Engineer: The target is a bacterial thioredoxin-dependent peroxiredoxin: MAFPKVGNLAPAFTLPDQNGKKVSLKDFKGKKNVVLYFYPKAKTPGCTVQACGIRDSYKAFEKKDTVVLGVSPDPVDKLKKFEENPKKEEAPLNFTLLSDDGHAIADKYGAWGPKKFMGKEFDGILRTTFIIGKDGRLKHVMDKVKTKTHHDDVLALIDELGLS

The starting design is a 76-residue minibinder: GPKEMSPEANERIFDEMERLDKLFRSGKLSLKQAREKFRKIVARVPKKVIEEFLEGLGFNLSYEDFTAFLREPKLQ

Computed backbone of the complex, before any changes:
Amino acid sequence: MAFPKVGNLAPAFTLPDQNGKKVSLKDFKGKKNVVLYFYPKAKTPGCTVQACGIRDSYKAFEKKDTVVLGVSPDPVDKLKKFEENPKKEEAPLNFTLLSDDGHAIADKYGAWGPKKFMGKEFDGILRTTFIIGKDGRLKHVMDKVKTKTHHDDVLALIDELGLS
Amino acid sequence: GPKEMSPEANERIFDEMERLDKLFRSGKLSLKQAREKFRKIVARVPKKVIEEFLEGLGFNLSYEDFTAFLREPKLQ
Repeated sequence: MAFPKVGNLAPAFTLPDQNGKKVSLKDFKGKKNVVLYFYPKAKTPGCTVQACGIRDSYKAFEKKDTVVLGVSPDPVDKLKKFEENPKKEEAPLNFTLLSDDGHAIADKYGAWGPKKFMGKEFDGILRTTFIIGKDGRLKHVMDKVKTKTHHDDVLALIDELGLS
Repeated sequence: GPKEMSPEANERIFDEMERLDKLFRSGKLSLKQAREKFRKIVARVPKKVIEEFLEGLGFNLSYEDFTAFLREPKLQ
């Protein structure tokens, strides 16, 4: 499964957020850079680390005219619970989570495909981050995500790409 | 199967399974050793907790297929 090509228009989508409100990629064109990241499942360890890092750094994303959209196959009600309480005694999340029921948008982005566990191959969500410019074009694909440093890595890439 | 566990107990199980996966990927456990250790966890942990672990790793893998993989004779 291939990622979209850097320089092309990023694949379009409209998905419900954690409040059931429809969010489209086109809402940000001409206004914001978009960090679109795919993660397997709300309230699991790696996914929580990644999301909490984004939460704690969100002011830095805002200063770079950037919105972060986190995408998983979870239903809307589960994403709302993840936002409100990402982990016991953790502060709520403060950014948009999108429900990609049936992984259709993950498919469009190449963020669904074969993964290995204990030497066997199974399909699933590939933890991947896409940086999309204000022009709606894909600027970078991060296919080797380190959950603990993801937020810092993305902020650095936004600067490197000259998108602030 | 095993009775429902507290959230804290679930988190410890996730950590243990993740540690085993890391040991396997680093070569510190053989496939046979890793499968044996996962079989022991599966025997004492509710099905729902195992399902959440697999989903958290991003696998489209049923509990039944996972447990069959853990017990596949030619891989022991």

Where do they meet?

Analyst: The binder covers target residues around K41 to P45, reaches K87 and K88, and lies against the stretch from K115 to I125, where F117, M118 and F122 offer a hydrophobic surface. All structures and binding outcomes here are computed rather than measured.

Engineer: Take binder mutations F14N and E52N. F14 rests on target P45, and E52 grazes target K41 and T44. What happens?

Analyst: Predicted binding is about the same, so the starting design remains the incumbent, the best so far and the base for each mutant. N14 still meets P45, and N52 stays peripheral.

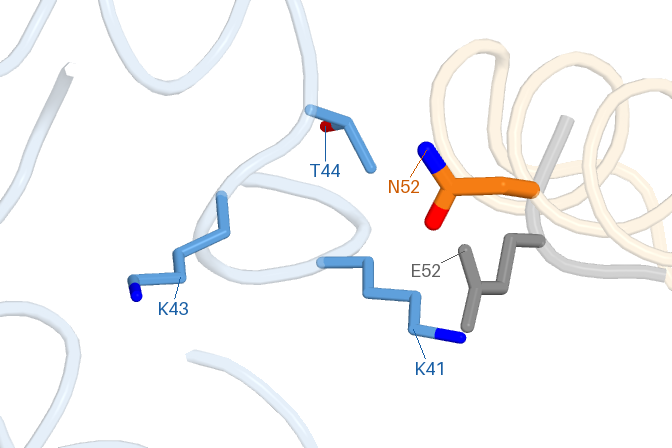
Binder mutation E52N is shown with target K41, K43 and T44, with the old side chain gray, the new one orange and target residues blue. In every panel, a dashed line is a polar contact in that particular model; the description keeps to bonds found in a majority of the models.

Engineer: What about F14N with L70V? L70, in helix 4, contacts target M118.

Analyst: That pair is predicted to weaken binding, and it yields no reliable pose. Since F14N is tolerated in the previous mutant, suspicion falls on valine's shorter reach toward M118.

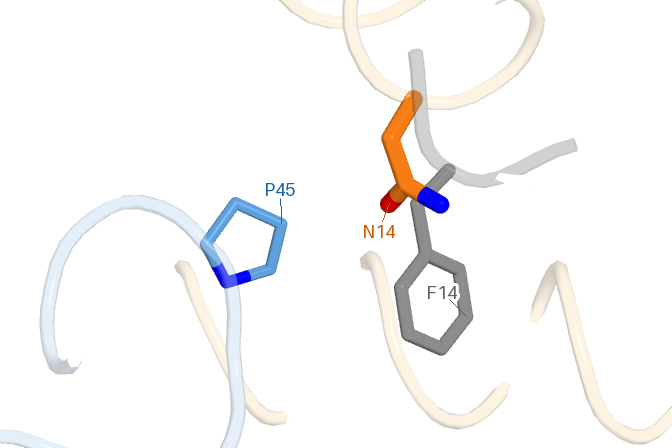
Binder mutation F14N is shown with target P45.

Engineer: And E52N alone, at the fringe of target K41 and T44?

Analyst: Predicted binding is essentially unchanged. Asparagine brushes the same residues, suggesting that the glutamate's charge contributes little.

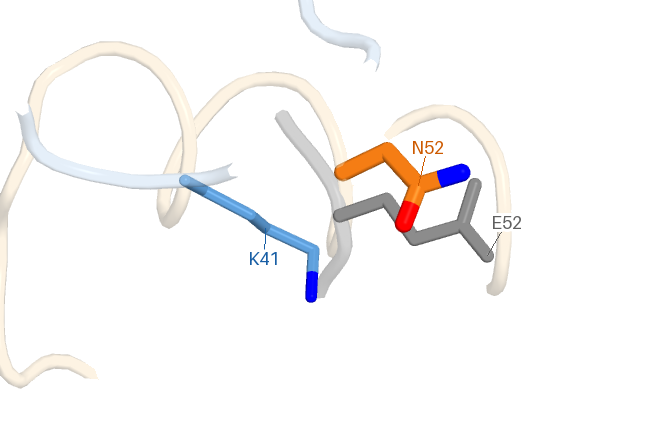
E52N appears beside target K41.

Engineer: Consider D21L and E55F. D21 touches target F117, while E55 forms a salt bridge with target K41.

Analyst: The complex is predicted to be about as stable, so the incumbent stays. Both new residues keep those neighbors, and binder L54 reaches F117, but the salt bridge goes. Added hydrophobic contact may offset its loss.

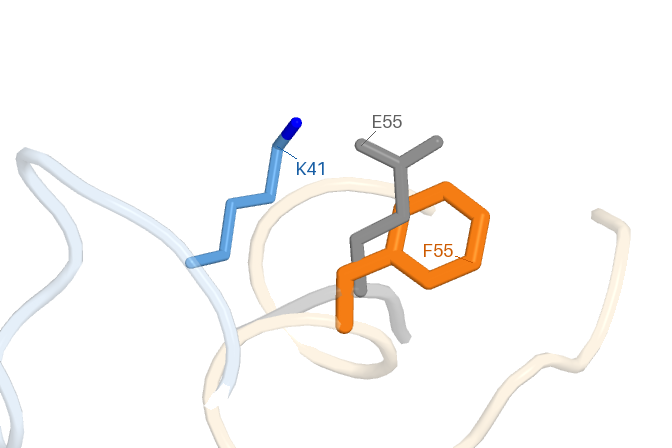
E55F appears beside target K41.

Engineer: What if E52N comes with F53V? F53, next to it in helix 3, lies against target F117.

Analyst: This mutant is predicted to strengthen binding and becomes the incumbent. V53 only skims target P45, but N52 settles onto target T44 and P45. Binder E11 gains contact with P45 and a hydrogen bond to the target G46 backbone, while binder N60 loses its backbone bond to target D123. Since E52N alone is neutral, F53V appears to be needed, perhaps because a smaller side chain lets the binder reseat.

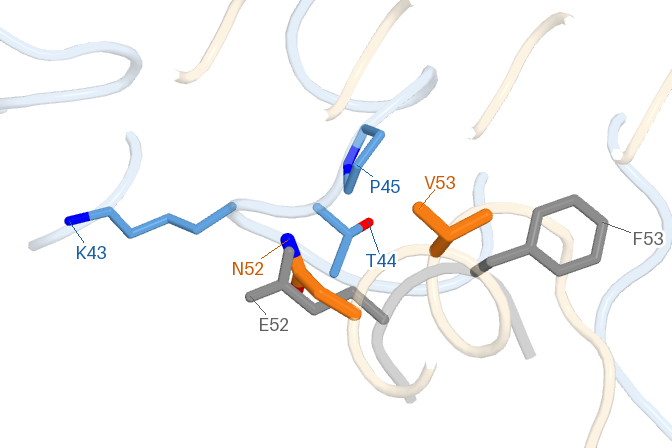
E52N and F53V are shown in an overlay with target K43, T44 and P45.

Engineer: From there, how do E11S and G56Q fare? E11 contacts target P45, G46 and V49, and the G56 backbone hydrogen-bonds to target R127.

Analyst: They are predicted to destabilize the complex severely, leaving no trustworthy pose. Glutamine may not fit where glycine approaches the target, and serine has less reach than glutamate, but the effects cannot be separated.

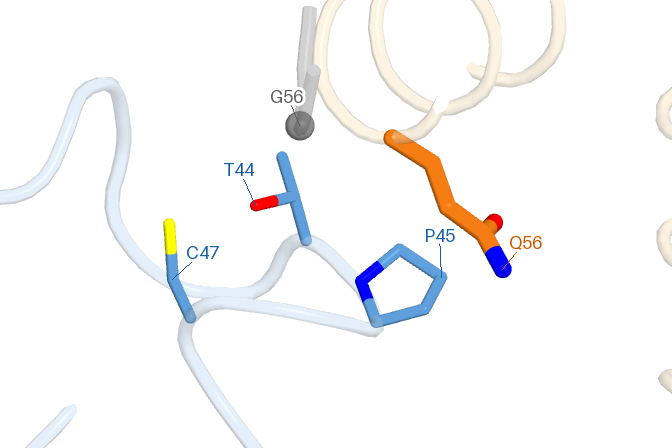
G56Q is shown with target T44, P45 and C47.

Engineer: Suppose that same glutamate changes through E11Y, along with D21M at the contact with target F117?

Analyst: The pair is predicted to weaken binding. Y11 meets target P45 and K87 but gives up V49 and the G46 bond, while M21 stays on F117. Salt bridges from binder E8 to target K87 and binder D15 to target K148 also disappear, so helix 1 may sit less well.

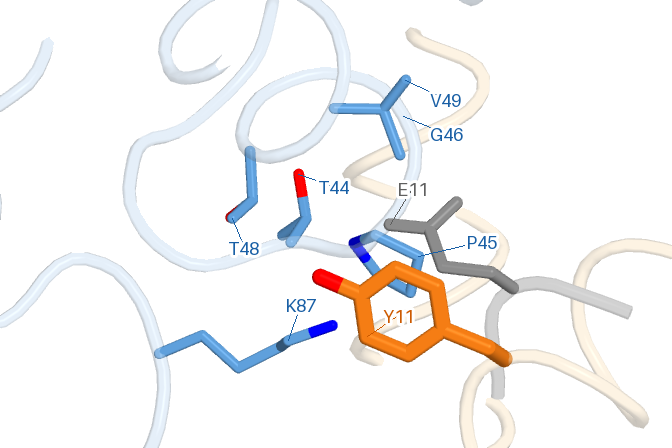
E11Y is shown with target T44, P45, G46, T48, V49 and K87.

Engineer: What about G58K and N60M, in the loop after helix 3? G58 lightly touches target P40, K115, F122 and G124, and N60 brushes target F122 and D123.

Analyst: Together they are predicted to weaken binding greatly. There is no dependable pose to explain it. Glycine allows tight turns, which lysine might disrupt, though N60M could also contribute.

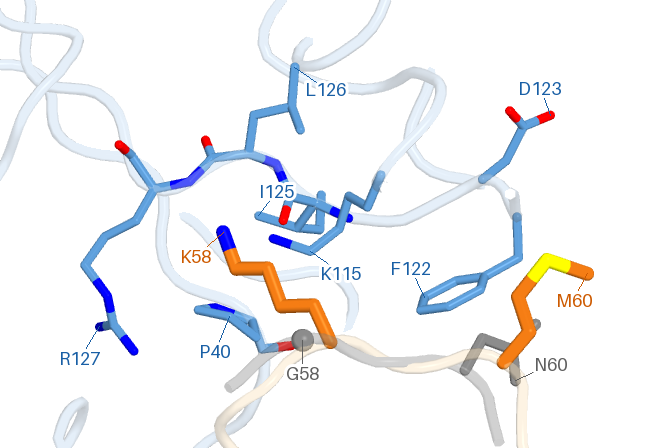
G58K and N60M are shown in an overlay with target residues including P40, K115, F122 and D123.

Engineer: And E11L with F66V? E11 sits by target P45, G46 and V49, and F66 leans on target F117.

Analyst: Predicted stability hardly moves, and the incumbent stays. L11 keeps P45 and V49, suggesting that a charge is not essential there. V66 loses steady contact, but other gains may compensate, including a salt bridge from binder E72 to target K120.

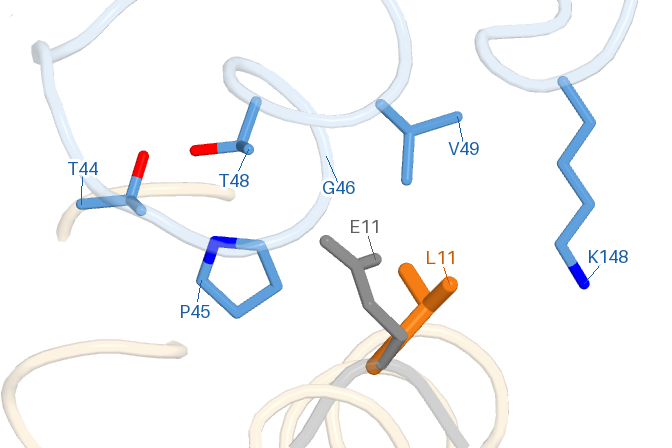
E11L is shown with target residues including P45, G46 and V49.

Engineer: How about F14H and E55Y? F14 now covers target P45 and G46, and E55 pairs with target K41.

Analyst: This mutant is predicted to destabilize the complex. H14 keeps only P45, and Y55 touches K41 without a salt bridge. Binder E11 also loses its hold on target G46 and V49. E55F gives up the same bridge in a neutral mutant, so that loss alone is an unlikely explanation.

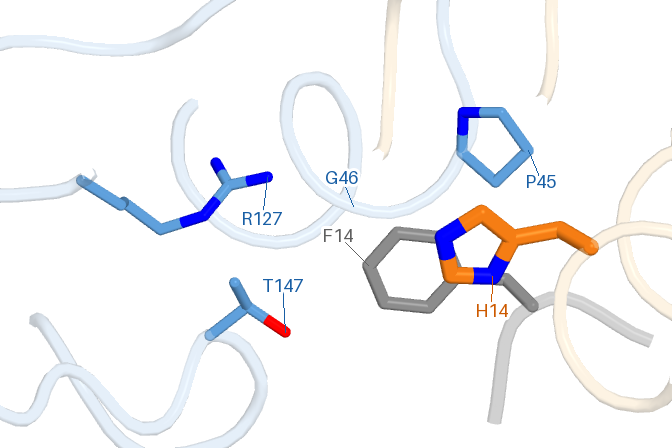
F14H is shown with target P45, G46, R127 and T147.

Engineer: What do N10V and F14N do? N10 only grazes target P45, which F14 covers along with G46.

Analyst: They are predicted to stabilize the complex, and both carry forward. V10 and N14 each pack against P45, while binder E11 trades its P45 contact and G46 bond for a salt bridge to target K87. Valine plausibly suits the nonpolar proline ring, although neither mutation is isolated.

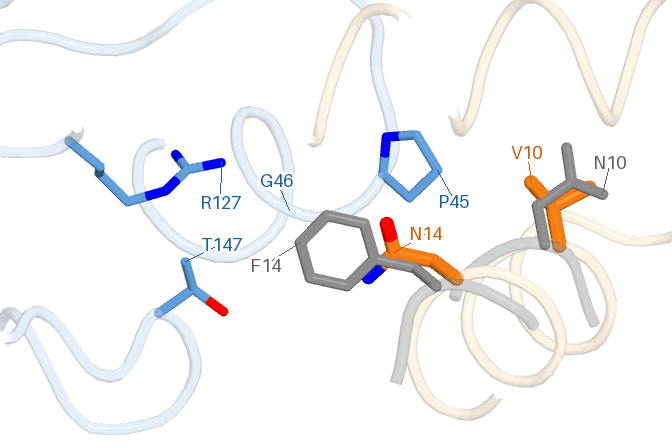
N10V and F14N are shown with target P45, G46, R127 and T147.

Engineer: And L70G by itself, where leucine meets target M118?

Analyst: It is predicted to weaken binding. G70 makes no lasting contact, and binder R35 also leaves M118. As with the mutant containing L70V, leucine's reach seems to matter, and glycine may also loosen the helix.

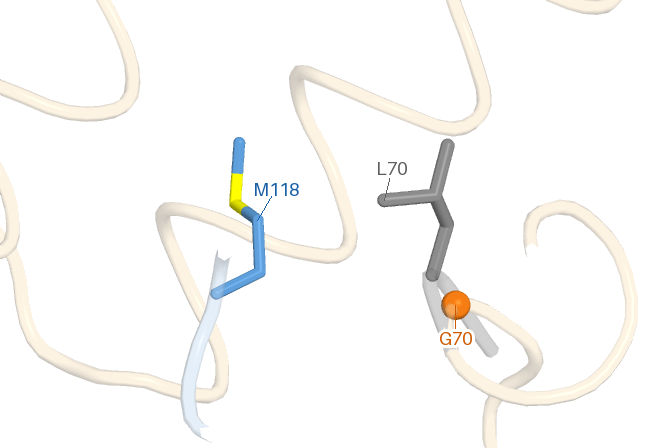
L70G appears beside target M118.

Engineer: Consider G56L and F59W. The G56 backbone bonds to target R127, and F59 nestles among target K115, F117 and F122.

Analyst: These are predicted to destabilize the complex sharply, and no credible pose emerges. Both mutants that give position 56 a side chain fare very poorly, which suggests little room there. Each has a second mutation, however, and tryptophan may itself be too bulky.

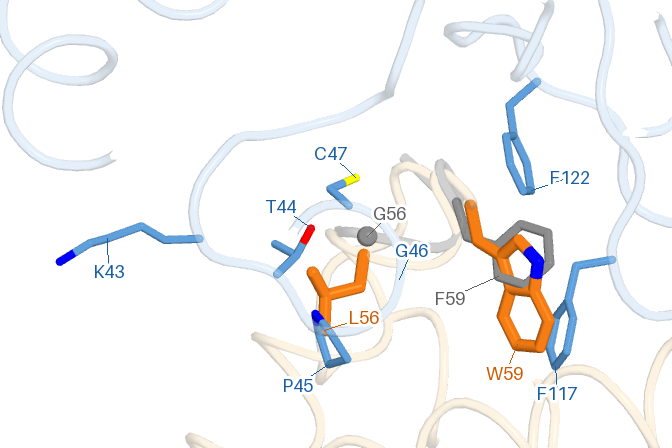
G56L and F59W are shown in an overlay with target residues including T44, P45, C47, F117 and F122.

Engineer: What about E8F and F24H? E8 makes a salt bridge with target K87, and F24 rests on target M118.

Analyst: The combination is predicted to weaken binding. F8 finds no steady partner, H24 stays on M118, and binder V10 slips off target P45. The cost could come from the lost charge pair, a more polar ring against methionine, or both.

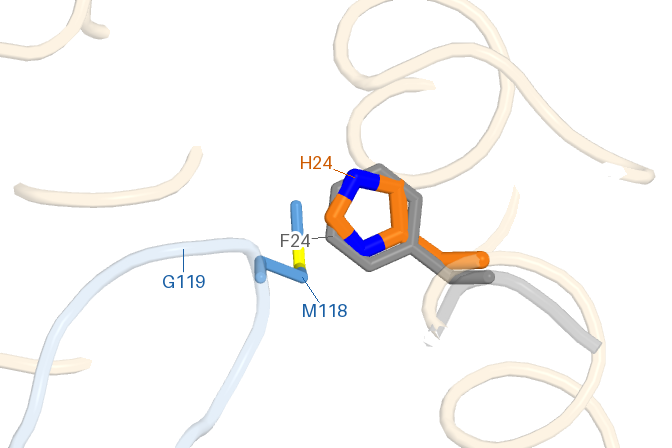
F24H is shown with target M118 and G119.

Engineer: And N52Y with E55L? N52 touches target T44 and hydrogen-bonds to the target K43 backbone, while E55 bridges to target K41.

Analyst: They are predicted to weaken binding by a wide margin. Y52 contacts K41 and T44 and bonds to the target A42 backbone instead. L55 touches K41 without pairing charges. Binder E8, V10 and E11 each lose a contact, so the changes may shift how helix 1 sits.

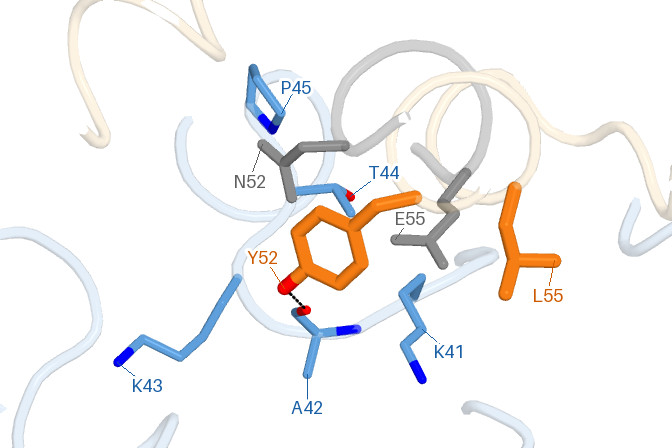
N52Y and E55L are shown with target K41, A42, K43, T44 and P45.

Engineer: What does F69L do? F69, in helix 4, lies against target K120.

Analyst: It is predicted to strengthen binding, making this mutant the incumbent. L69 keeps K120 and adds target F117. Binder N60 and L61 gain contacts with target F122 and K120 respectively, though binder F38 leaves target M118. The smaller leucine probably lets the helix and neighboring loop fit closer.

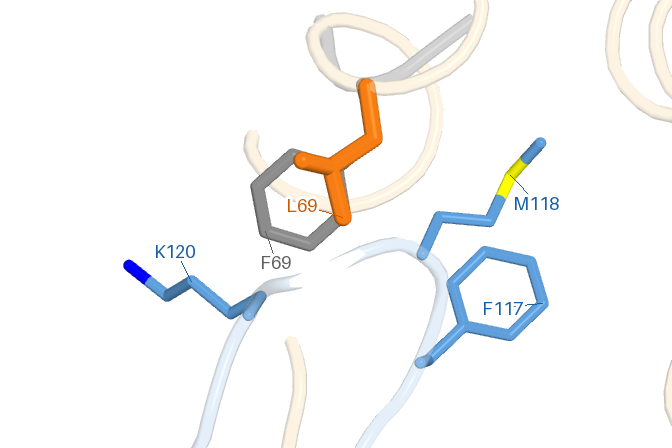
F69L is shown with target F117, M118 and K120.

Engineer: And F38L in helix 2, where phenylalanine contacts target F117?

Analyst: That mutation is predicted to destabilize the complex. L38 meets target M118 instead, binder L61 loses target F117 and K120, and binder N60 loses target F122. The aromatic ring may support the whole cluster around F117.

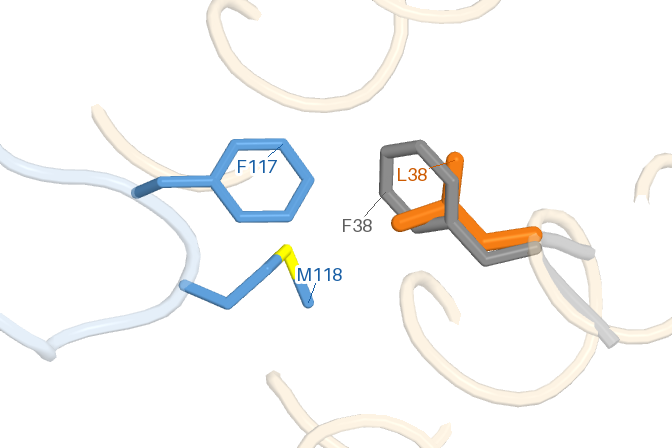
F38L is shown with target F117 and M118.

Engineer: How about N52G with L69F? N52 holds target K43 and T44, and L69 touches target F117 and K120.

Analyst: This mutant is predicted to weaken binding greatly. G52 loses the hydrogen bond and only skims target T44 and P45, while F69 swaps F117 for target M118. Undoing F69L probably explains part of the drop, and its size suggests that losing the asparagine matters too.

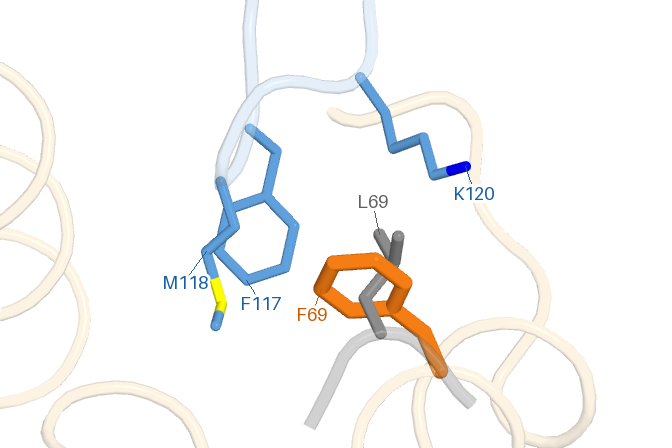
L69F is shown with target F117, M118 and K120.

Engineer: Which design ranks best overall?

Analyst: The incumbent with N10V, F14N, E52N, F53V and F69L. Together these are predicted to strengthen binding greatly over the start, with a confidently modelled interface. Its sequence is: GPKEMSPEAVERINDEMERLDKLFRSGKLSLKQAREKFRKIVARVPKKVIENVLEGLGFNLSYEDFTALLREPKLQ

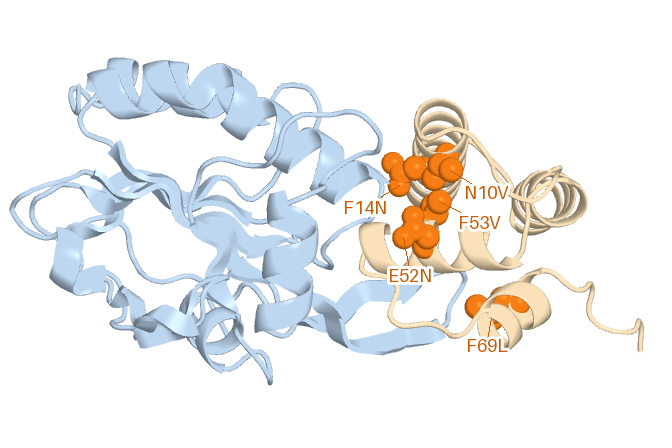
The whole final complex is shown with the target pale blue, the binder pale orange and side chains that differ from the start as orange spheres.

Engineer: What does this target want from a binder?

Analyst: The predictions favor fitted hydrophobic side chains around target F117, M118 and F122. The clearest cases are binder F38, L69 and L70, each supported by a single mutation. Binder F24, L31, F59 and L61 fill out that surface, while F66 appears more tolerant.

Around target K43 to P45, they favor modest side chains: binder V10 with N14 against the proline, and N52 bonding to the target backbone with V53 beside it. Binder E8, E11, D15 and E55 pair with target lysines, although positions 11 and 55 accept a hydrophobic residue in some combinations.

They argue against shortening binder L70, removing the F38 ring, or putting tyrosine or glycine at position 52. They also favor leaving binder G56 and the G58 to N60 loop alone. The warnings about position 52, G56 and that loop rest on paired mutations, so the blame for any one residue is uncertain.